# Reshaping a minibinder, side chain by side chain

Our target was a HIRAN domain-containing protein from Brachyspira.

Target sequence: MNKSTKHTTYIINHEESFKRIIINRNYKTKRYYIDFFVAGYKYNDGKDLIYSLLKNEPINLVHEIANPYDRFAIAIYDKDFVRLGYVPSVISPLISYKLEDKRNRVYAIIKNVKLDAADECKIEIRVFIDIDKKKKRAV

Starting binder sequence: EVVVDLEGGPFPIPNDPRMSPAAFRAASRRFLADVRRQRPAFEARGQARALDQALRTHRRVVRARERGDARRLERRLARLQILRVVLQLILE

Backbone model:
Amino acid sequence: MNKSTKHTTYIINHEESFKRIIINRNYKTKRYYIDFFVAGYKYNDGKDLIYSLLKNEPINLVHEIANPYDRFAIAIYDKDFVRLGYVPSVISPLISYKLEDKRNRVYAIIKNVKLDAADECKIEIRVFIDIDKKKKRAV
Amino acid sequence: EVVVDLEGGPFPIPNDPRMSPAAFRAASRRFLADVRRQRPAFEARGQARALDQALRTHRRVVRARERGDARRLERRLARLQILRVVLQLILE
């Protein structure tokens, strides 16, 4: 059974801003990526934080298992472990699931930084999910 | 803003705003049936909360439709569309 590459693009409209989430899935290689804007963006260091961010820079995803508000919460940290915000709650269950499965390689980069955009659209992330297709599922 | 592929797969959603009340109820029943059918698979994956998130959002879609709140219905449906894809990818 042959399957082509599928792309799923969803737009979540915010009152005065435009957010998008892109899920690009390759059925043959089982590789995919998810593009999204950092949710809950917060200034811890003000201007210094965002000015230090570079396109294609690796970022760290940390599953906050003990988060009292969302047990799927995944915090996003830059390369120097400064918190940028969170993965949107609609996709954090998927990303947390893939992070917990050791057959997956999950890594992420800064896809884009726009200083003049609304806060909810300033920092765009791409998360890559690579699945080792030669390994059987343990469970 | 364009969803490339929503055809097929589990968890069909009632996403046509011109859908009749009867068609809406039928789509809603199919979604709920898939939630019931797939719950053991999600529990085995430790992902019951992802399924519950989609179920809660579906309830909010139904409520917004019943109240005639078109703006809220649109937002909830957009969220449910993403959650449908998330659930399908968790099952893979």

Every structure and binding outcome here was computed rather than measured.

## The terminal loops and helix 3

Our first mutant was E1Q, in the binder's opening loop, where Glu1 rested against target Ile11. Predicted affinity came out flat. Gln1 only grazed target Ile12 and His14, so the original contact seemed dispensable. Only improvements were carried forward, and the starting design remained the parent sequence.

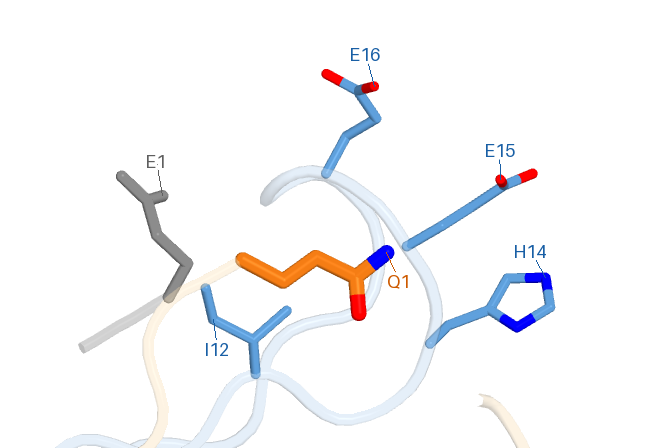
E1Q near target Ile12, His14 and Glu16, with the old binder laid onto the new pose, the old side chain gray, the new orange and target residues blue. The close-ups each come from a single predicted structure, whose polar contacts are dashed; a bond that most other predictions lack is treated as absent in the text.

Q81N shortened a helix 3 glutamine that had no lasting contact with the target. Predicted binding was, tentatively, unchanged. Asn81 made no lasting contact either, and binder Leu6 left target Tyr10 at no apparent cost.

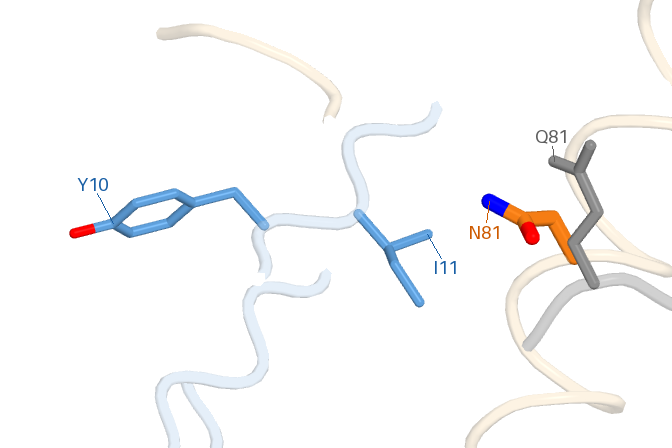
Q81N, with target Tyr10 and Ile11.

E92S changed the binder's last residue, a loop glutamate that lay against target Arg25 and formed a salt bridge with it. The prediction: a far worse binder. The mutant could not be placed reliably on the target. Serine is short and uncharged, so losing the salt bridge was a plausible cause.

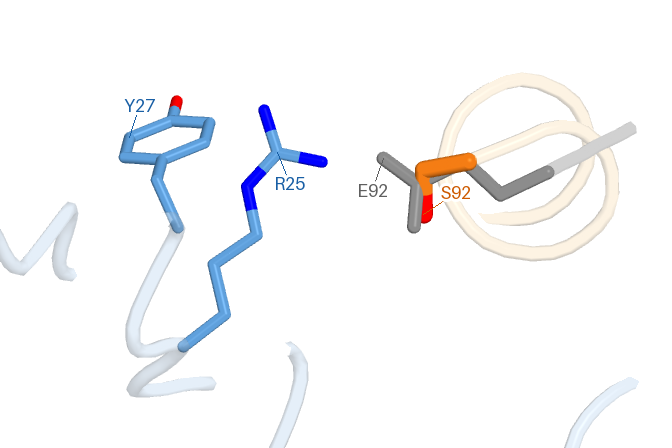
E92S, with target Arg25 and Tyr27.

Back in the opening loop, D5W replaced an aspartate that just brushed target Thr8. All told, this mutant was predicted to bind more weakly. Trp5 found no stable partner. The contacts offered little explanation, though such a bulky ring may have suited the loop poorly.

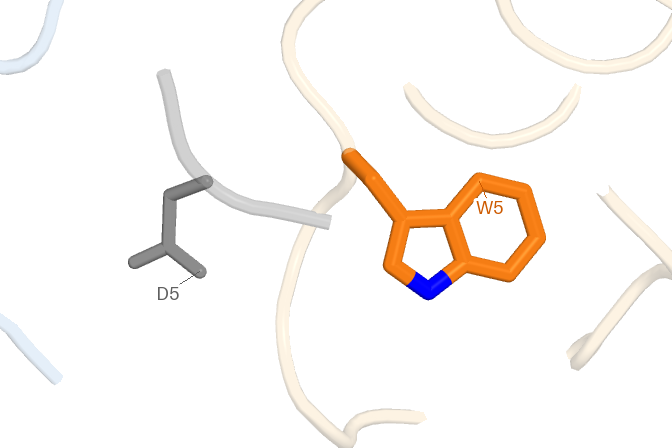
D5W, with the old binder laid onto the new pose.

## The helices facing target Phe72, Val90 and Pro93

R79Q, in helix 3, replaced an arginine that hydrogen-bonded to target Ser89 and leaned on target Val90. The bottom line was poorer predicted binding. Gln79 touched target Ile12 instead, and in this setting that exchange may have been unfavorable.

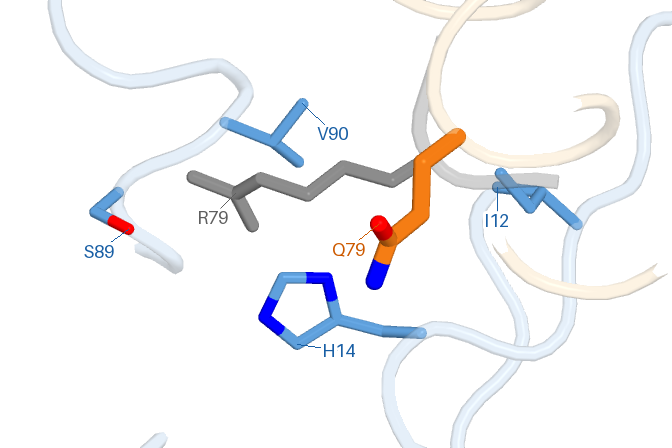
R79Q, with target Ile12, Ser89 and Val90.

In helix 2, A50F put an aromatic ring where a small alanine sat against target Pro93. Predicted affinity went sharply down. No dependable pose emerged, but the likely trouble was space: alanine lets a helix approach closely, and phenylalanine could have wedged the surfaces apart.

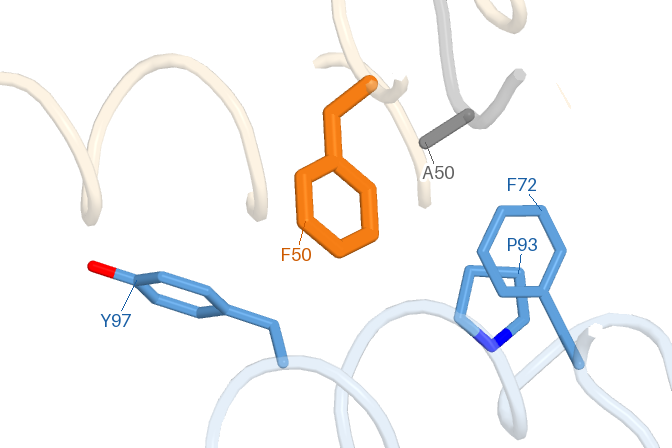
A50F, with target Phe72, Pro93 and Tyr97.

Next door, R49L removed an arginine that lay against target Phe72 and target Arg71, putting two positive charges close together. Modelled binding after the substitution was reduced. Leu49 kept only the Phe72 contact. Apparently arginine's long, flexible side chain fitted well enough to outweigh any repulsion.

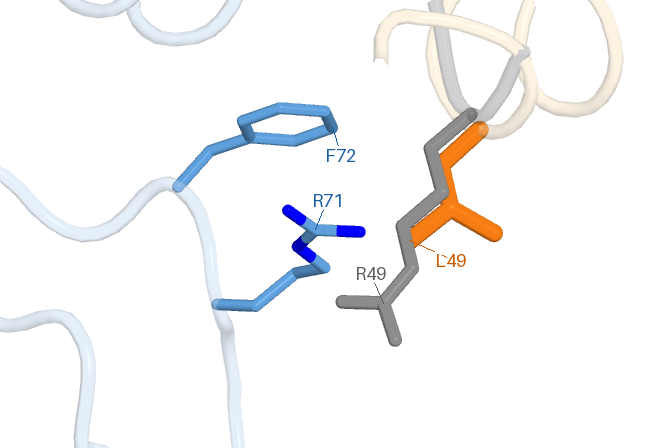
R49L, with target Arg71 and Phe72.

Still in helix 2, Q47M replaced a glutamine that touched target Phe72 and Tyr97 and hydrogen-bonded to the backbone of target Pro93. The computed verdict: a far better binder. Met47 gave up the hydrogen bond and nestled against all three residues. Their rings offer a largely nonpolar surface, which probably suited a flexible, hydrophobic side chain better than an amide. This mutant became the parent sequence.

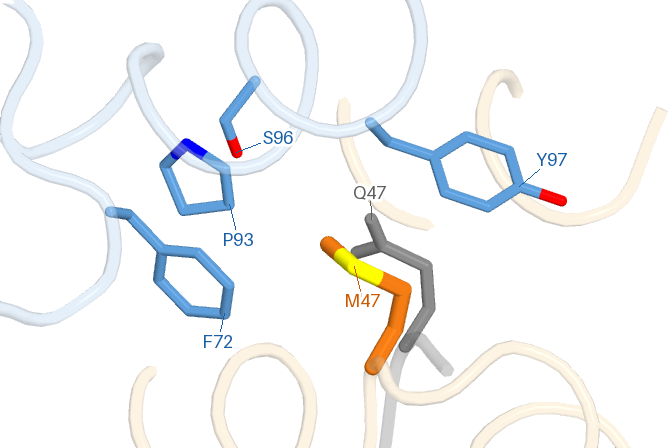
Q47M, with target Phe72, Pro93 and Tyr97.

On that background, R49W replaced the binder arginine that still lay against target Arg71 and Phe72. All told, the mutant was expected to bind far more weakly. Trp49 touched both residues, but binder Gln53 lost its hydrogen bond to the backbone of target Ser89. The rigid ring may have disturbed the helix's seating. Neither leucine nor tryptophan seemed to reproduce arginine's fit, and Arg49 stayed.

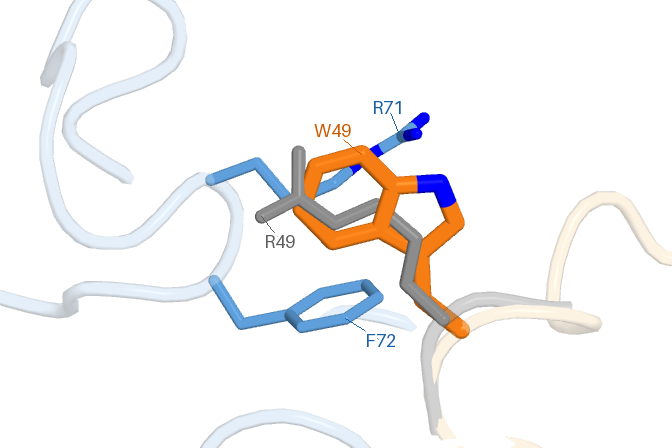
R49W, with target Arg71 and Phe72.

R79Q then came up again, now alongside Met47, with binder Arg79 still bonded to target Ser89 and touching target Val90. The bottom line this time: predicted binding was essentially unaffected. Gln79 held on to Val90, while binder Glu92 lost a salt bridge to target Lys30. Keeping the Val90 contact, or having Met47 for support, may have absorbed the earlier penalty. The parent sequence kept Arg79.

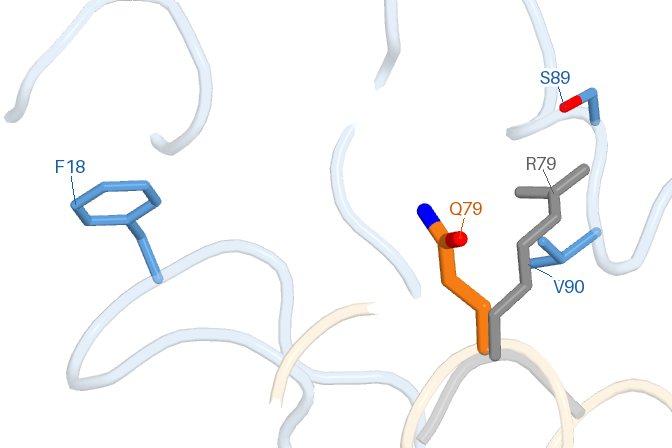
R79Q, with target Phe18, Ser89 and Val90.

One turn along helix 3, L83Q put a polar side chain in place of a leucine resting on target Val90. Predicted affinity went up. Gln83 still touched Val90. Elsewhere, binder Gln53 gained contact with target Phe72 and lost its hydrogen bond to target Ser89, while binder Arg45 lost its hydrogen bond to target Tyr97. The interface may have resettled, though these contacts did not clearly explain the gain. The parent sequence now carried Q47M and L83Q.

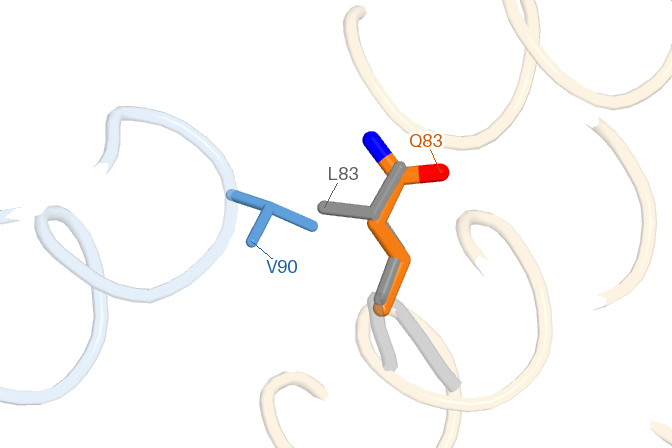
L83Q, with target Val90.

## A binder loop and the surface near target Ile12 and Glu16

R18N removed a positive charge from a binder loop position with no persistent target contact. Binding, as modelled, appeared unchanged. Asn18 also stayed clear of the target, which was probably why it mattered so little.

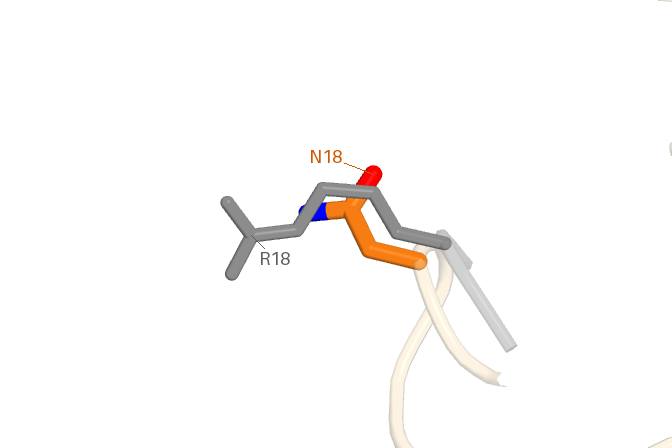
R18N in its binder loop.

Q81L returned to helix 3, where Gln81 now skimmed target Ile12. The prediction: no real change in binding. Leu81 formed no lasting contact, so its extra hydrophobic surface presumably went unused.

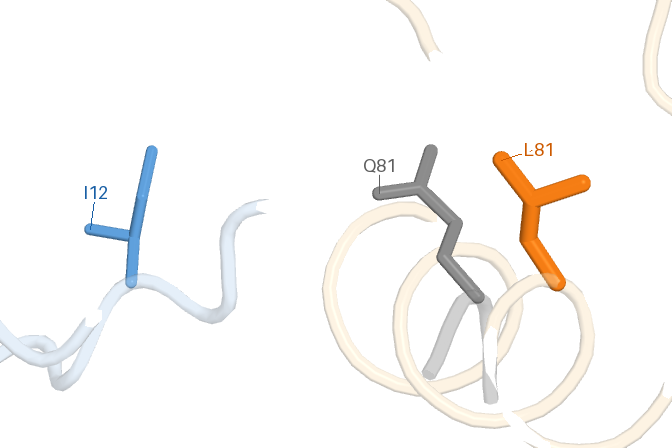
Q81L, with target Ile12.

In the same helix, R75H replaced an arginine that touched target His14 and Glu16 and made a salt bridge with the latter. All told, the mutant was predicted to bind much as before. His75 lost the bridge and lay against target His14 and Ser17, suggesting that this charge pair was not essential.

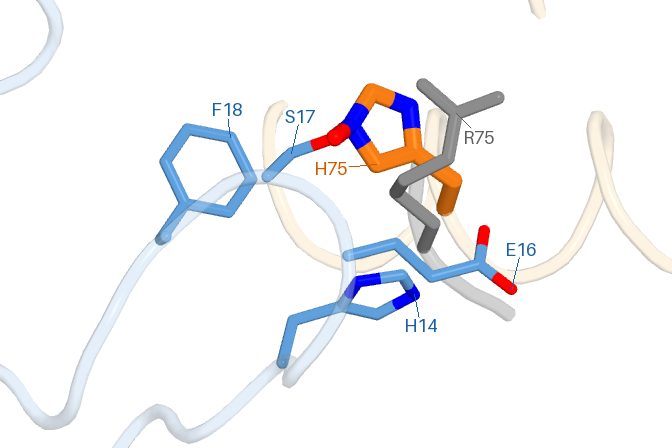
R75H, with target His14, Glu16 and Ser17.

## Across helices 2 and 3

Q53M changed a helix 2 glutamine that rested against target Phe72. The bottom line was much the same predicted binding. Met53 reached both Phe72 and Pro93 on the target. This was the same chemical swap as at position 47, yet the added contact brought no evident gain, for reasons the contacts did not reveal.

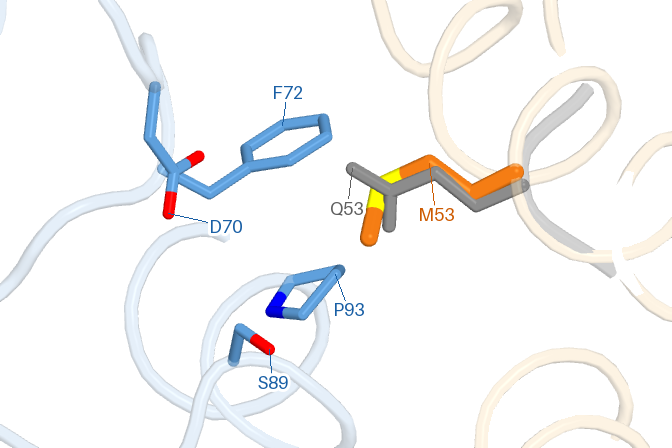
Q53M, with target Phe72, Ser89 and Pro93.

V86I added one carbon to a helix 3 valine that sat against target Ile91 and Leu94. Computed affinity stayed level. Ile86 kept both partners, although binder Val4 slipped away from target Tyr10. This hydrophobic patch seemed to accept either branched side chain.

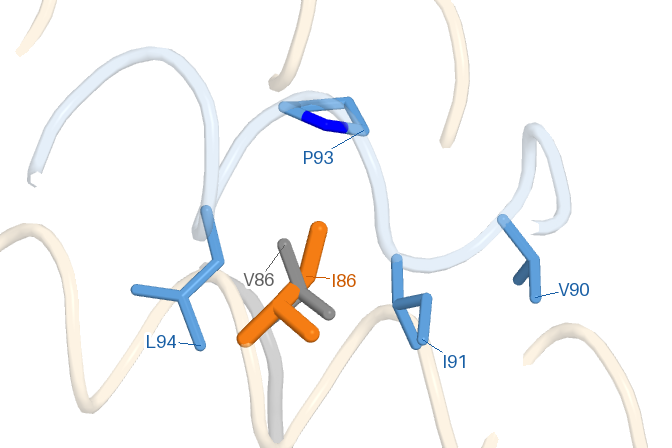
V86I, with target Ile91 and Leu94.

R75Q put a neutral amide in place of the helix 3 arginine that touched target His14 and paired with target Glu16. Predicted binding was, tentatively, the same. Gln75 kept only His14, and binder Val4 again left target Tyr10. Two substitutions had now removed this salt bridge without clear cost, perhaps because the binder's own Arg71 also paired with Glu16 in the parent sequence.

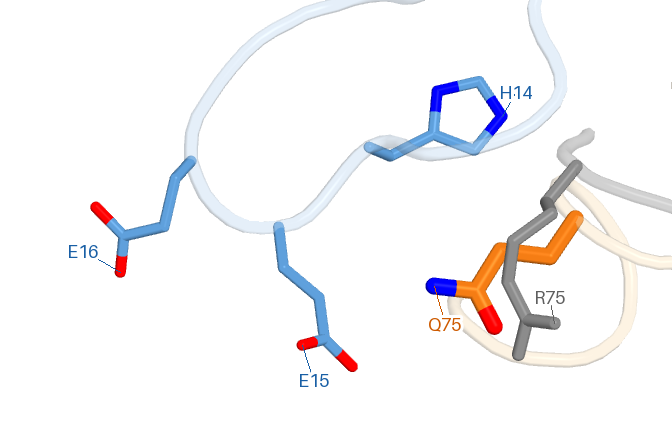
R75Q, with target His14, Glu15 and Glu16.

## The opening loop beside the target strand

D5I placed a hydrophobic residue in the opening loop, where Asp5 now had no steady partner on the target. The computed result: no appreciable change in binding. Ile5 brushed target Tyr10, and binder Arg45 regained its hydrogen bond to target Tyr97. Tryptophan's earlier penalty may therefore have reflected bulk more than lost charge, although the parent sequences differed.

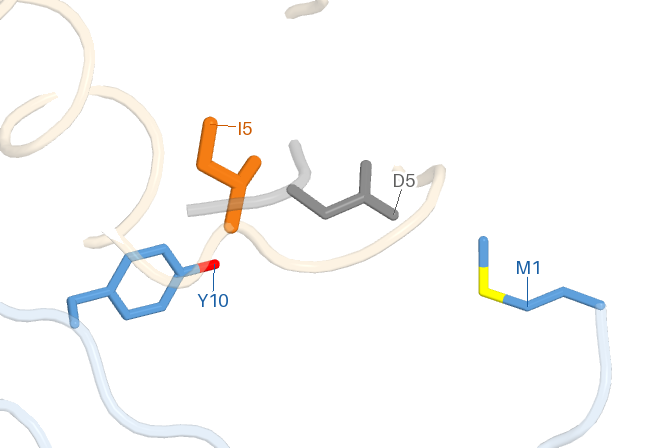
D5I, with target Met1 and Tyr10.

E1D kept the charge but shortened the binder's first residue, which now lay against target Asn13. All told, the mutant was expected to bind about as well as the parent sequence. Asp1 made no lasting contact, suggesting again that this tip contributed little.

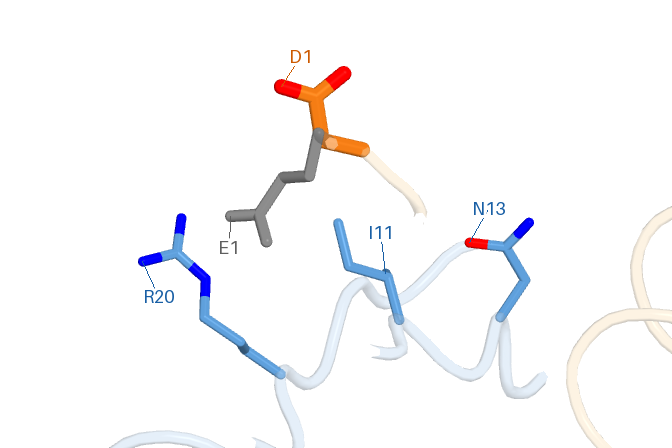
E1D, with target Ile11, Asn13 and Arg20.

## The interface as a whole

The best design carried Q47M and L83Q. Its interface was modelled with confidence, and it was predicted to bind far better than the starting design.

Final binder sequence: EVVVDLEGGPFPIPNDPRMSPAAFRAASRRFLADVRRQRPAFEARGMARALDQALRTHRRVVRARERGDARRLERRLARLQIQRVVLQLILE

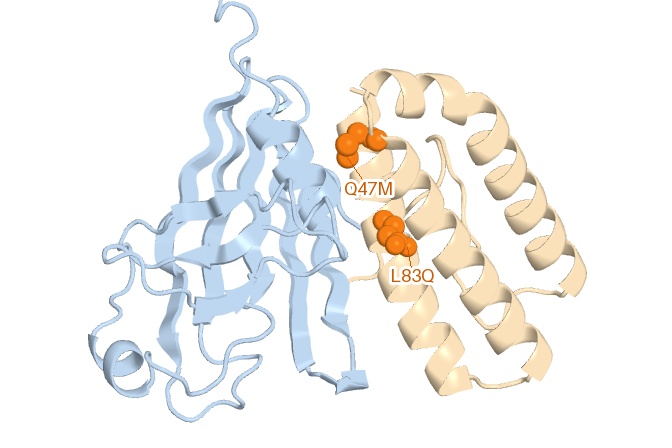
The final complex, with the target pale blue, the binder pale orange and the Q47M and L83Q side chains as orange spheres.

So what did this target want? On helix 2, the predictions favored a flexible, hydrophobic methionine at position 47, against target Phe72, Pro93 and Tyr97. They also favored a small alanine at 50, and arginine at 49 despite the like charge of target Arg71.

On helix 3, they preferred glutamine to leucine at 83, beside target Val90, and arginine was the safer choice at 79. Binder Ile82, Val85, Val86, Leu89 and Ile90 formed a hydrophobic face over target residues including Tyr10, Ile12, Ile91 and Leu94, although only position 86 was varied. At the tail, the predictions favored the acidic Glu92, paired with target Arg25.

Binder positions 1, 18, 53, 75, 81 and 86 tolerated the substitutions tried without gaining from them. What the predictions argued against was a bulky aromatic ring at 5, 49 or 50, leucine at 49, and a short, neutral serine in place of the terminal glutamate.